Q: A glutamate juts from a helix of the bacterial regulatory protein GemA, with an arginine next door and hydrophobic side chains nearby. That site is our target, and the binder is an 83-residue minibinder.

The target sequence is MTPKQRKFRADLIQIIHILKAEKGIDDEMYRAILFERYGVDSSTLLDIDELKDFAIILGYKGFETRKAKANREIESHIETTNRGTSTKTQIATILKMWRNSKVVRNKDIAGLLSYCNRILGYIPFSLGMMSKSDASKMINAIKNLK

The binder starts as MSKEEVIKKLEQLIEEFEKAYREKNVEKLLEVLEQISRLVERYLVVDIEFLRAKYYVQKKVTAENVEEYLKIVKEKLEEFKAQ

The two are predicted to dock like this:
């Protein structure tokens, strides 16, 4: 498994755990569902296809087909020739502000992605996969935490 | 199975599930639960609310758990019919 595949897999597992918490699924129920559907007792034993399936079951919307995503961007009536994702500077700013926030109790990446869901209406697959606009929105949101 | 066959079989199993519950036959209830669930997972749309509802019936057979499972299955069946 390549480093890129390993990171993609790790990101899927993280998203699953965020959704598990948000849906109120305790560990006993979680293990029972995994065992019945996939024959395993941990998401770390799932392959990438099974992780995608389970994420979708949990309500993850980030796997739009390339065609469907492209069509939505065209329908926005905005030139999208620059589909650039968040910059390294934006990511660094988000992470620094999140870590230094006096209001945030859960300062790990899972807590931040959960907060992204609250602000953006979706869980970004990773901070780097957010649009520049969404990353700016997150910076403003975290800046205004009191 | 065809769409019509799936619909007919699910409707039959739902009636059997309801009957087993009325008769307080837990063994039969859980057997029919598995049969319904296999058809839903194979032919219909599976989501976490369905899997949670199934889990709760398996954990404890109560009126609330059975009613929630039936509600979700019937909703998915109606959505399937409308496709």
């Amino acid at each position: 498994m390549t480093p890129k595949q390993r990171k993609f897999r790790a990101d899927l597992i993280q998203i699953i755990h965020i959704l598990k918490a948000e849906k109120g699924i305790d560990d006993e129920m979680y293990r029972a569902i995994l065992f019945e559907r996939y024959g395993v007792d941990s998401s770390t034993l799932l392959d990438i296809d099974e992780l995608k399936d389970f994420a979708i079951i949990l309500g993850y919307k980030g796997f739009e087909t390339r065609k469907a995503k492209a069509n939505r961007e065209i329908e926005s009536h905005i030139e999208t020739t620059n589909r650039g994702t968040s910059t390294k500077t934006q990511i660094a700013t988000i992470l620094k502000m999140w870590r230094n926030s006096k209001v945030v109790r859960n300062k790990d990446i899972a807590g931040l992605l959960s907060y992204c869901n609250r602000i953006l209406g979706y869980i970004p697959f990773s901070l780097g996969m957010m649009s520049k606009s969404d990353a700016s929105k997150m910076i403003n949101a975290i800046k205004n935490l009191k | 199975m065809s769409k019509e066959e799936v619909i007919k079989k699910l409707e039959q199993l739902i009636e059997e599930f309801e009957k087993a519950y009325r008769e307080k036959n837990v063994e039969k209830l859980l057997e029919v639960l598995e049969q319904i669930s296999r058809l839903v997972e194979r032919y219909l749309v599976v989501d976490i609310e369905f899997l949670r509802a199934k889990y709760y019936v398996q954990k404890k057979v109560t009126a609330e758990n059975v009613e929630e499972y039936l509600k979700i299955v019937k909703e998915k069946l109606e959505e399937f019919k409308a496709q």

How do they meet?

A: The structures and binding outcomes here are all computed predictions, with nothing measured. That glutamate is the target's Glu36, beside Arg37, and the hydrophobic patch includes its Ile25, Met29, Ile33, Ile57 and Leu58. The binder lays helix 3 across the patch, with helix 2 near the charged pair. Each candidate is compared with the reference, the best design so far.

Q: What do E41Q, in binder helix 2, and V45P, in the following loop, do?

A: Together they are expected to help, and this candidate becomes the reference. Glu41 forms a salt bridge with the target's Arg37, whereas Gln41 hydrogen-bonds to both Arg37 and Glu36. A neutral amide plausibly suits neighbours of opposite charge. Position 45 has no steady contact either way, but proline may stiffen the loop, so neither change gets sole credit.

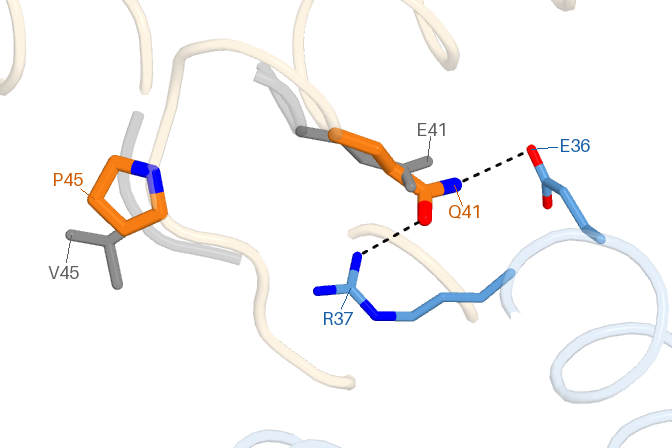
E41Q and V45P near the target's Glu36 and Arg37, with old side chains gray, new ones orange and target residues blue. In every panel, a dashed line is a polar contact in that particular model; the text follows the consensus of the predictions, so the two can differ.

Q: And Y55P, in helix 3?

A: It is predicted to be tolerated, with no gain, so Tyr55 stays. Proline gives up the hydrogen bond to the target's Glu28 but still rests against Met29 and Ala32. That packing may be what matters, although proline usually strains a helix.

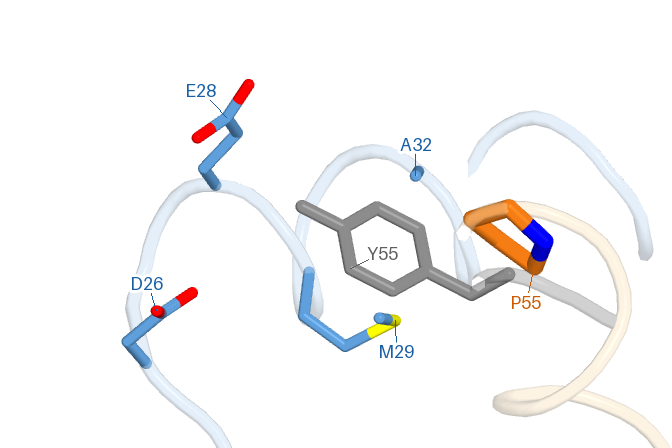
Y55P with the target's Glu28, Met29 and Ala32.

Q: What about V46A, in the loop?

A: This change is expected to hurt. Val46 sits against the target's Arg37 and Ile57, which alanine hardly reaches, so the lost packing is the likely cost.

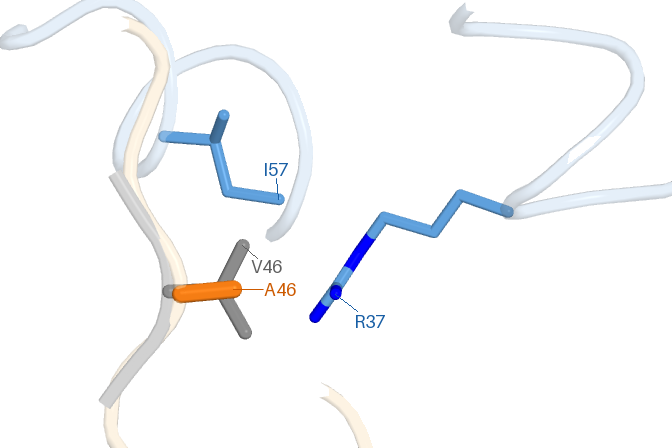
V46A with the target's Arg37 and Ile57.

Q: How does L51V, in helix 3, fare?

A: It is predicted to be very damaging. Valine still meets the target's Ile33, but the binder's Ser37 and Gln41 lose their hydrogen bonds to Glu36. A shorter, beta-branched residue may fill the space poorly and shift the binder.

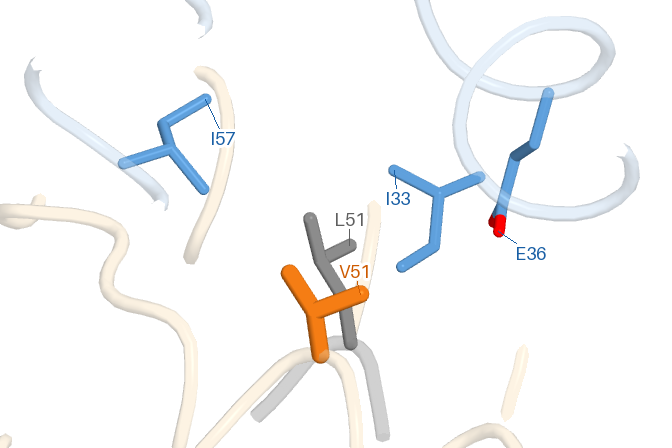
L51V with the target's Ile33, Glu36 and Ile57.

Q: Suppose Q41Y comes with I48L, early in helix 3?

A: The pair is expected to hurt badly. Tyr41 bonds to the target's Glu36 but no longer to Arg37. Ile48 packs on the target's Ile25, Ile57 and Leu58 and forms a backbone-to-backbone hydrogen bond with Ile57; leucine loses Ile57 altogether. Either change could be responsible.

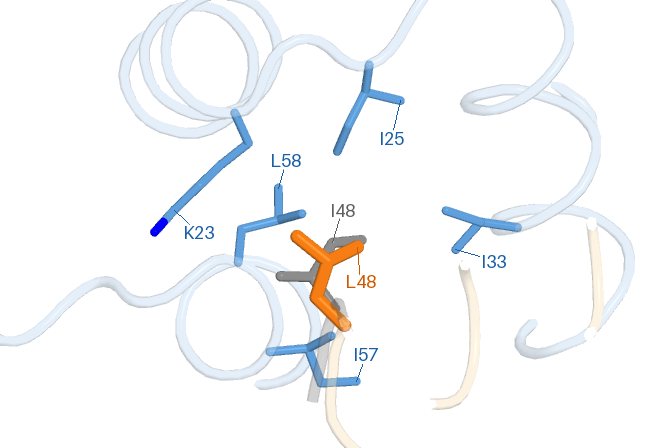
I48L with the target's Lys23, Ile25, Ile57 and Leu58.

Q: And Q41I with R52K, in helix 3?

A: This candidate is predicted to be highly damaging. Like arginine, Lys52 bonds to the backbone of the target's Lys23 and packs on Met29. Ile41 lies against Glu36 but its side chain cannot hydrogen-bond, making it the likelier cause.

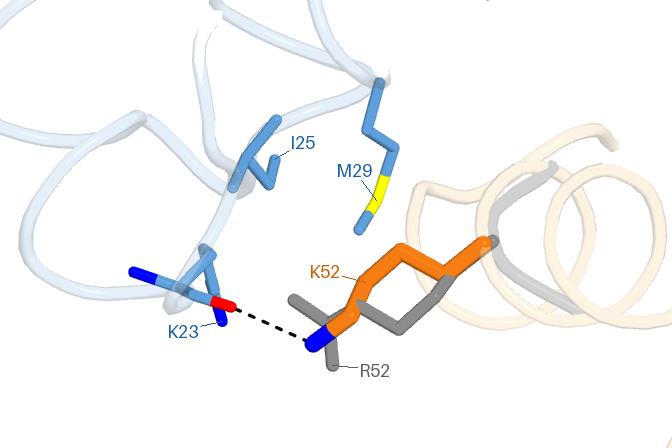
R52K with the target's Lys23, Ile25 and Met29.

Q: What happens with L51V plus K54R, also in helix 3?

A: They are expected to hurt a great deal. Arg54 preserves lysine's salt bridge to the target's Glu36, and Val51 touches Ile33 and Ile57. Those contacts don't explain the drop, but L51V alone fares similarly.

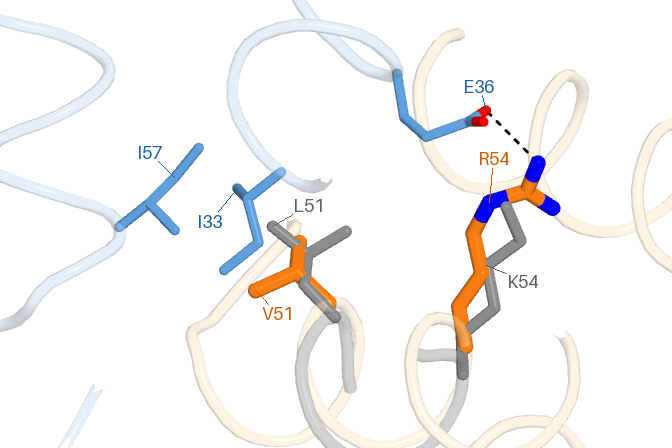
L51V and K54R with the target's Ile33, Glu36 and Ile57.

Q: And L51V with R52Q?

A: The combination is predicted to be severely damaging. No reliable bound arrangement emerges to compare with Leu51 on the target's Ile33 and Arg52 on Met29. Valine could account for this, leaving glutamine's effect unknown.

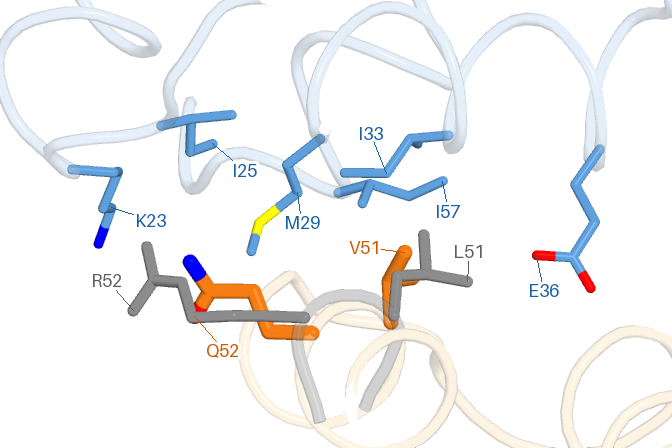
R52Q and L51V with the target's Lys23, Met29 and Ile33.

Q: What does R52M do?

A: It is predicted to be advantageous, and it carries forward. Methionine gives up arginine's hydrogen bond to the backbone of the target's Lys23, keeps Met29 and adds Ile25. A flexible nonpolar chain probably suits this greasy patch better than a charge. The binder's Glu49 also gains a salt bridge with Lys23.

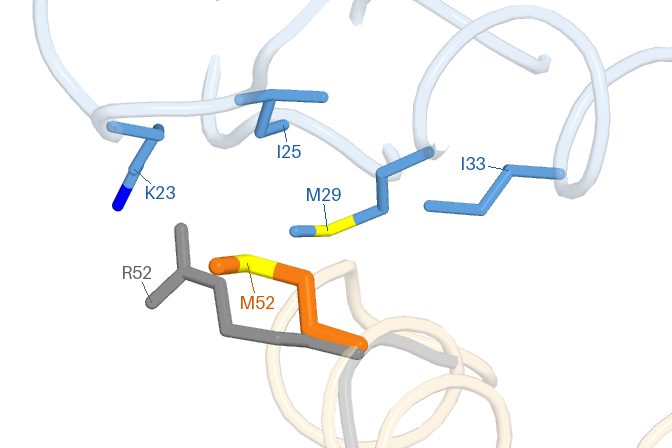
R52M with the target's Lys23, Ile25 and Met29.

Q: How about D47T, in the loop?

A: No real difference is expected, so Asp47 remains. Both side chains only graze the target's Ile57, leaving little to gain or lose.

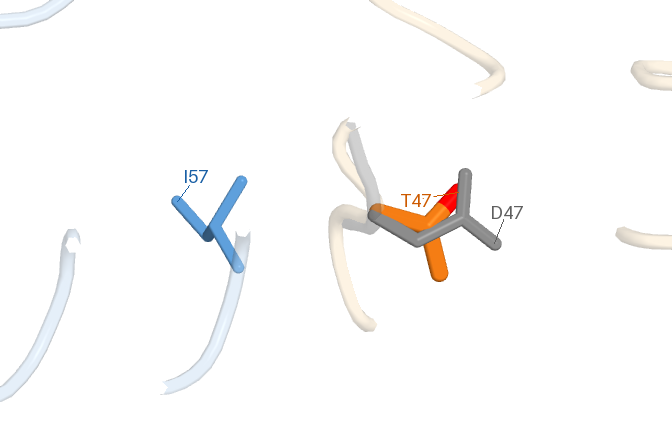
D47T with the target's Ile57.

Q: What of I48Y with L51F?

A: Together they are expected to hurt. Phe51 extends from the target's Ile33 to Glu36, Arg37 and Ile57. Tyr48 keeps the backbone bond but loses Ile33 and Leu58, and the binder's Met52 slips off Ile25. The tyrosine ring may fit poorly, though the effects aren't separated.

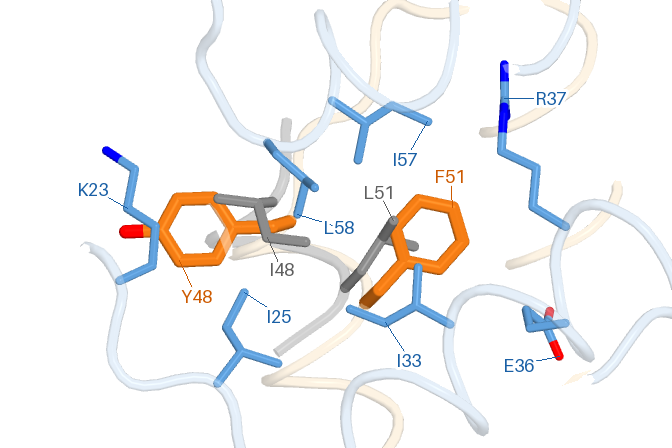
I48Y and L51F with the target's Ile25, Ile33, Ile57 and Leu58.

Q: And E49K with K54N, both in helix 3?

A: They are predicted to be tolerated, and the reference stands. Lys49 loses the salt bridge to the target's Lys23, while Asn54 replaces the one to Glu36 with a hydrogen bond. Neither charge pair seems essential, perhaps because water competes for them.

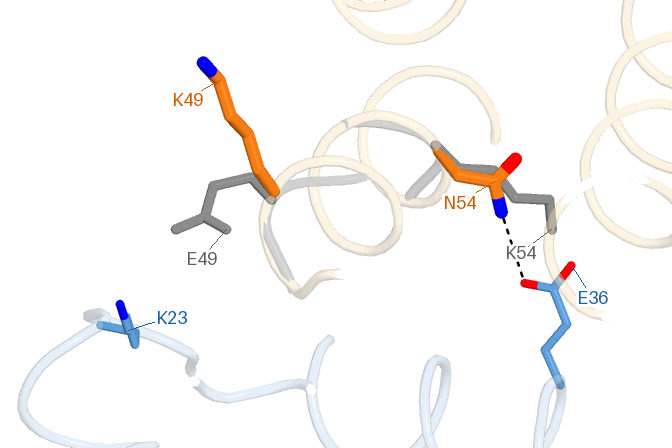
K54N and E49K with the target's Lys23 and Glu36.

Q: What about L51F with K54H?

A: This pair is expected to help, and both changes enter the reference. Where leucine meets only the target's Ile33, Phe51 also covers Glu36, Arg37 and Ile57. His54 packs on Glu36 as lysine does, with a hydrogen bond replacing the salt bridge, and the binder's Arg38 now bridges to Glu36. Fuller packing is a plausible reason, but neither change appears alone.

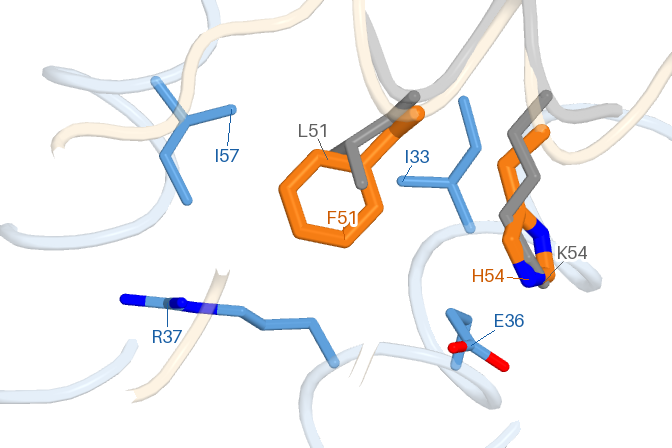
L51F and K54H with the target's Ile33, Glu36, Arg37 and Ile57.

Q: How do Q41W and I48F fare?

A: They are predicted to be very damaging. The reference has Gln41 bonded to the target's Arg37 and Ile48 nestled in the hydrophobic patch, whereas this candidate finds no dependable placement. Either ring might crowd the interface.

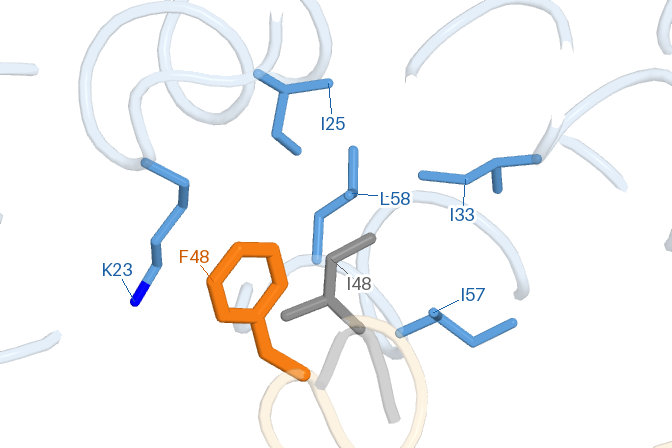
I48F with the target's Ile25, Ile33, Ile57 and Leu58.

Q: And Q41W alone?

A: It is expected to hurt severely. Again no trustworthy complex forms, so tryptophan is enough by itself. It is probably too bulky for glutamine's place against the target's Arg37.

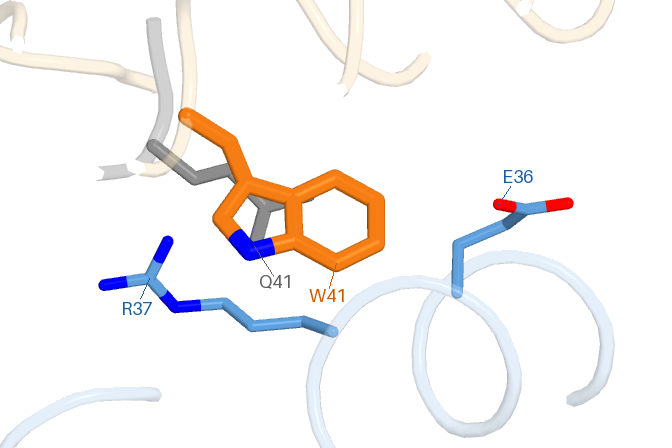
Q41W with the target's Glu36 and Arg37.

Q: What about Q41Y with H54Y?

A: Heavy damage is predicted. The changes replace the binder's hydrogen-bond partners for the target's Arg37 and Glu36, and the binding position becomes uncertain. Crowding at 41 would fit the earlier candidates, but Tyr54 may contribute.

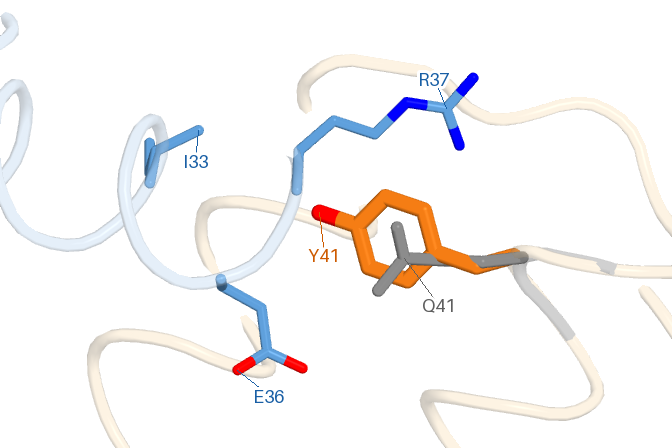
Q41Y, laid onto the earlier design's pose, with the target's Ile33, Glu36 and Arg37.

Q: And E49I?

A: It is predicted to be tolerated, without earning a place. Glu49 now only brushes the target's Lys23, and isoleucine makes no lasting contact, so the position appears peripheral.

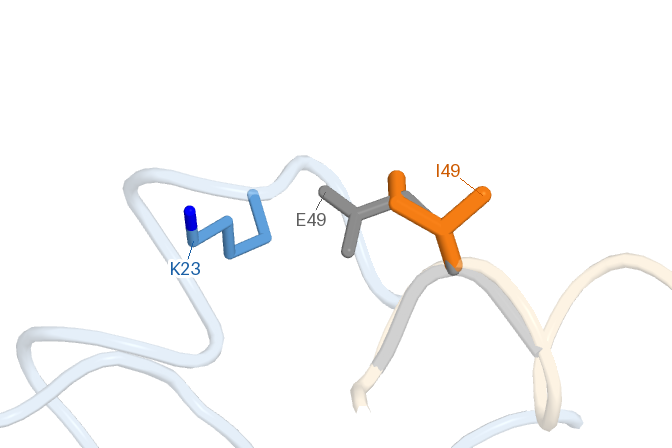
E49I with the target's Lys23.

Q: What do Q41Y and I48M do?

A: They are expected to hurt greatly. With no credible docking, neither Gln41's bond to the target's Arg37 nor Ile48's packing has a counterpart to inspect. Every candidate with Tyr41 fares badly, so methionine can't be judged separately.

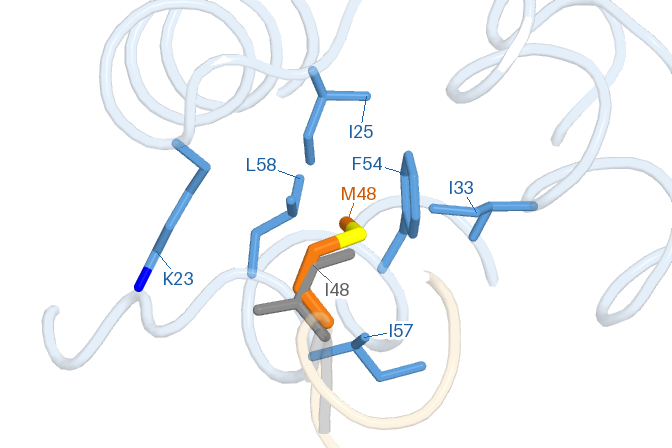
I48M, laid onto the earlier design's pose, with the target's Ile25, Ile33, Ile57 and Leu58.

Q: And Q41E with Y55W?

A: This candidate is predicted to be strongly damaging. Trp55 retains tyrosine's packing on the target's Glu28, Met29 and Ala32, without the hydrogen bond. Glu41 leaves Arg37 and puts a negative charge near Glu36, which loses its bonds to the binder's Ser37 and Arg38. Repulsion is the likely cause, though tryptophan may share the blame.

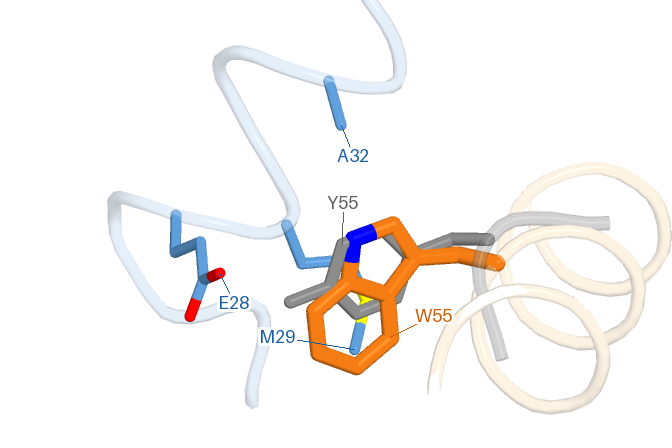
Y55W with the target's Glu28, Met29 and Ala32.

Q: Which design comes out best overall?

A: The one carrying E41Q, V45P, L51F, R52M and K54H. It is predicted to bind far better than the start, with a confidently modelled interface.

Its sequence is MSKEEVIKKLEQLIEEFEKAYREKNVEKLLEVLEQISRLVQRYLPVDIEFFMAHYYVQKKVTAENVEEYLKIVKEKLEEFKAQ

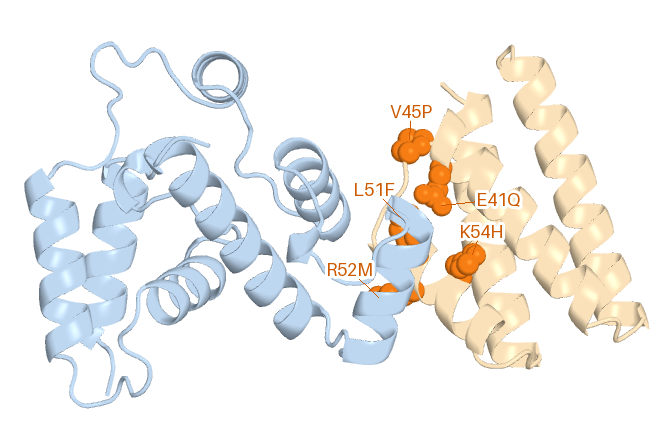
The final complex, with the target pale blue, the binder pale orange and the side chains that differ from the start as orange spheres.

Q: So what does this target want from a binder?

A: The predictions favor a hydrophobic face on helix 3. Binder Ile48 packs among the target's Ile25, Ile33, Ile57 and Leu58 and bonds to the Ile57 backbone; its replacements all fare worse, though always alongside another change. Position 51 favors a large nonpolar side chain, with phenylalanine in the best design, and 52 favors methionine over arginine against the target's Ile25 and Met29. Binder Val46 adds packing on Ile57, and Tyr55 covers Met29 and Ala32.

Around the target's Glu36 and Arg37, they favor hydrogen-bonding partners: neutral glutamine at binder position 41, supported by Ser37, Arg38 and His54. Binder positions 47 and 49 look permissive. The changes to avoid are shrinking 46 or 51 and putting tryptophan at 41, and probably also tyrosine, isoleucine or a negative charge at 41.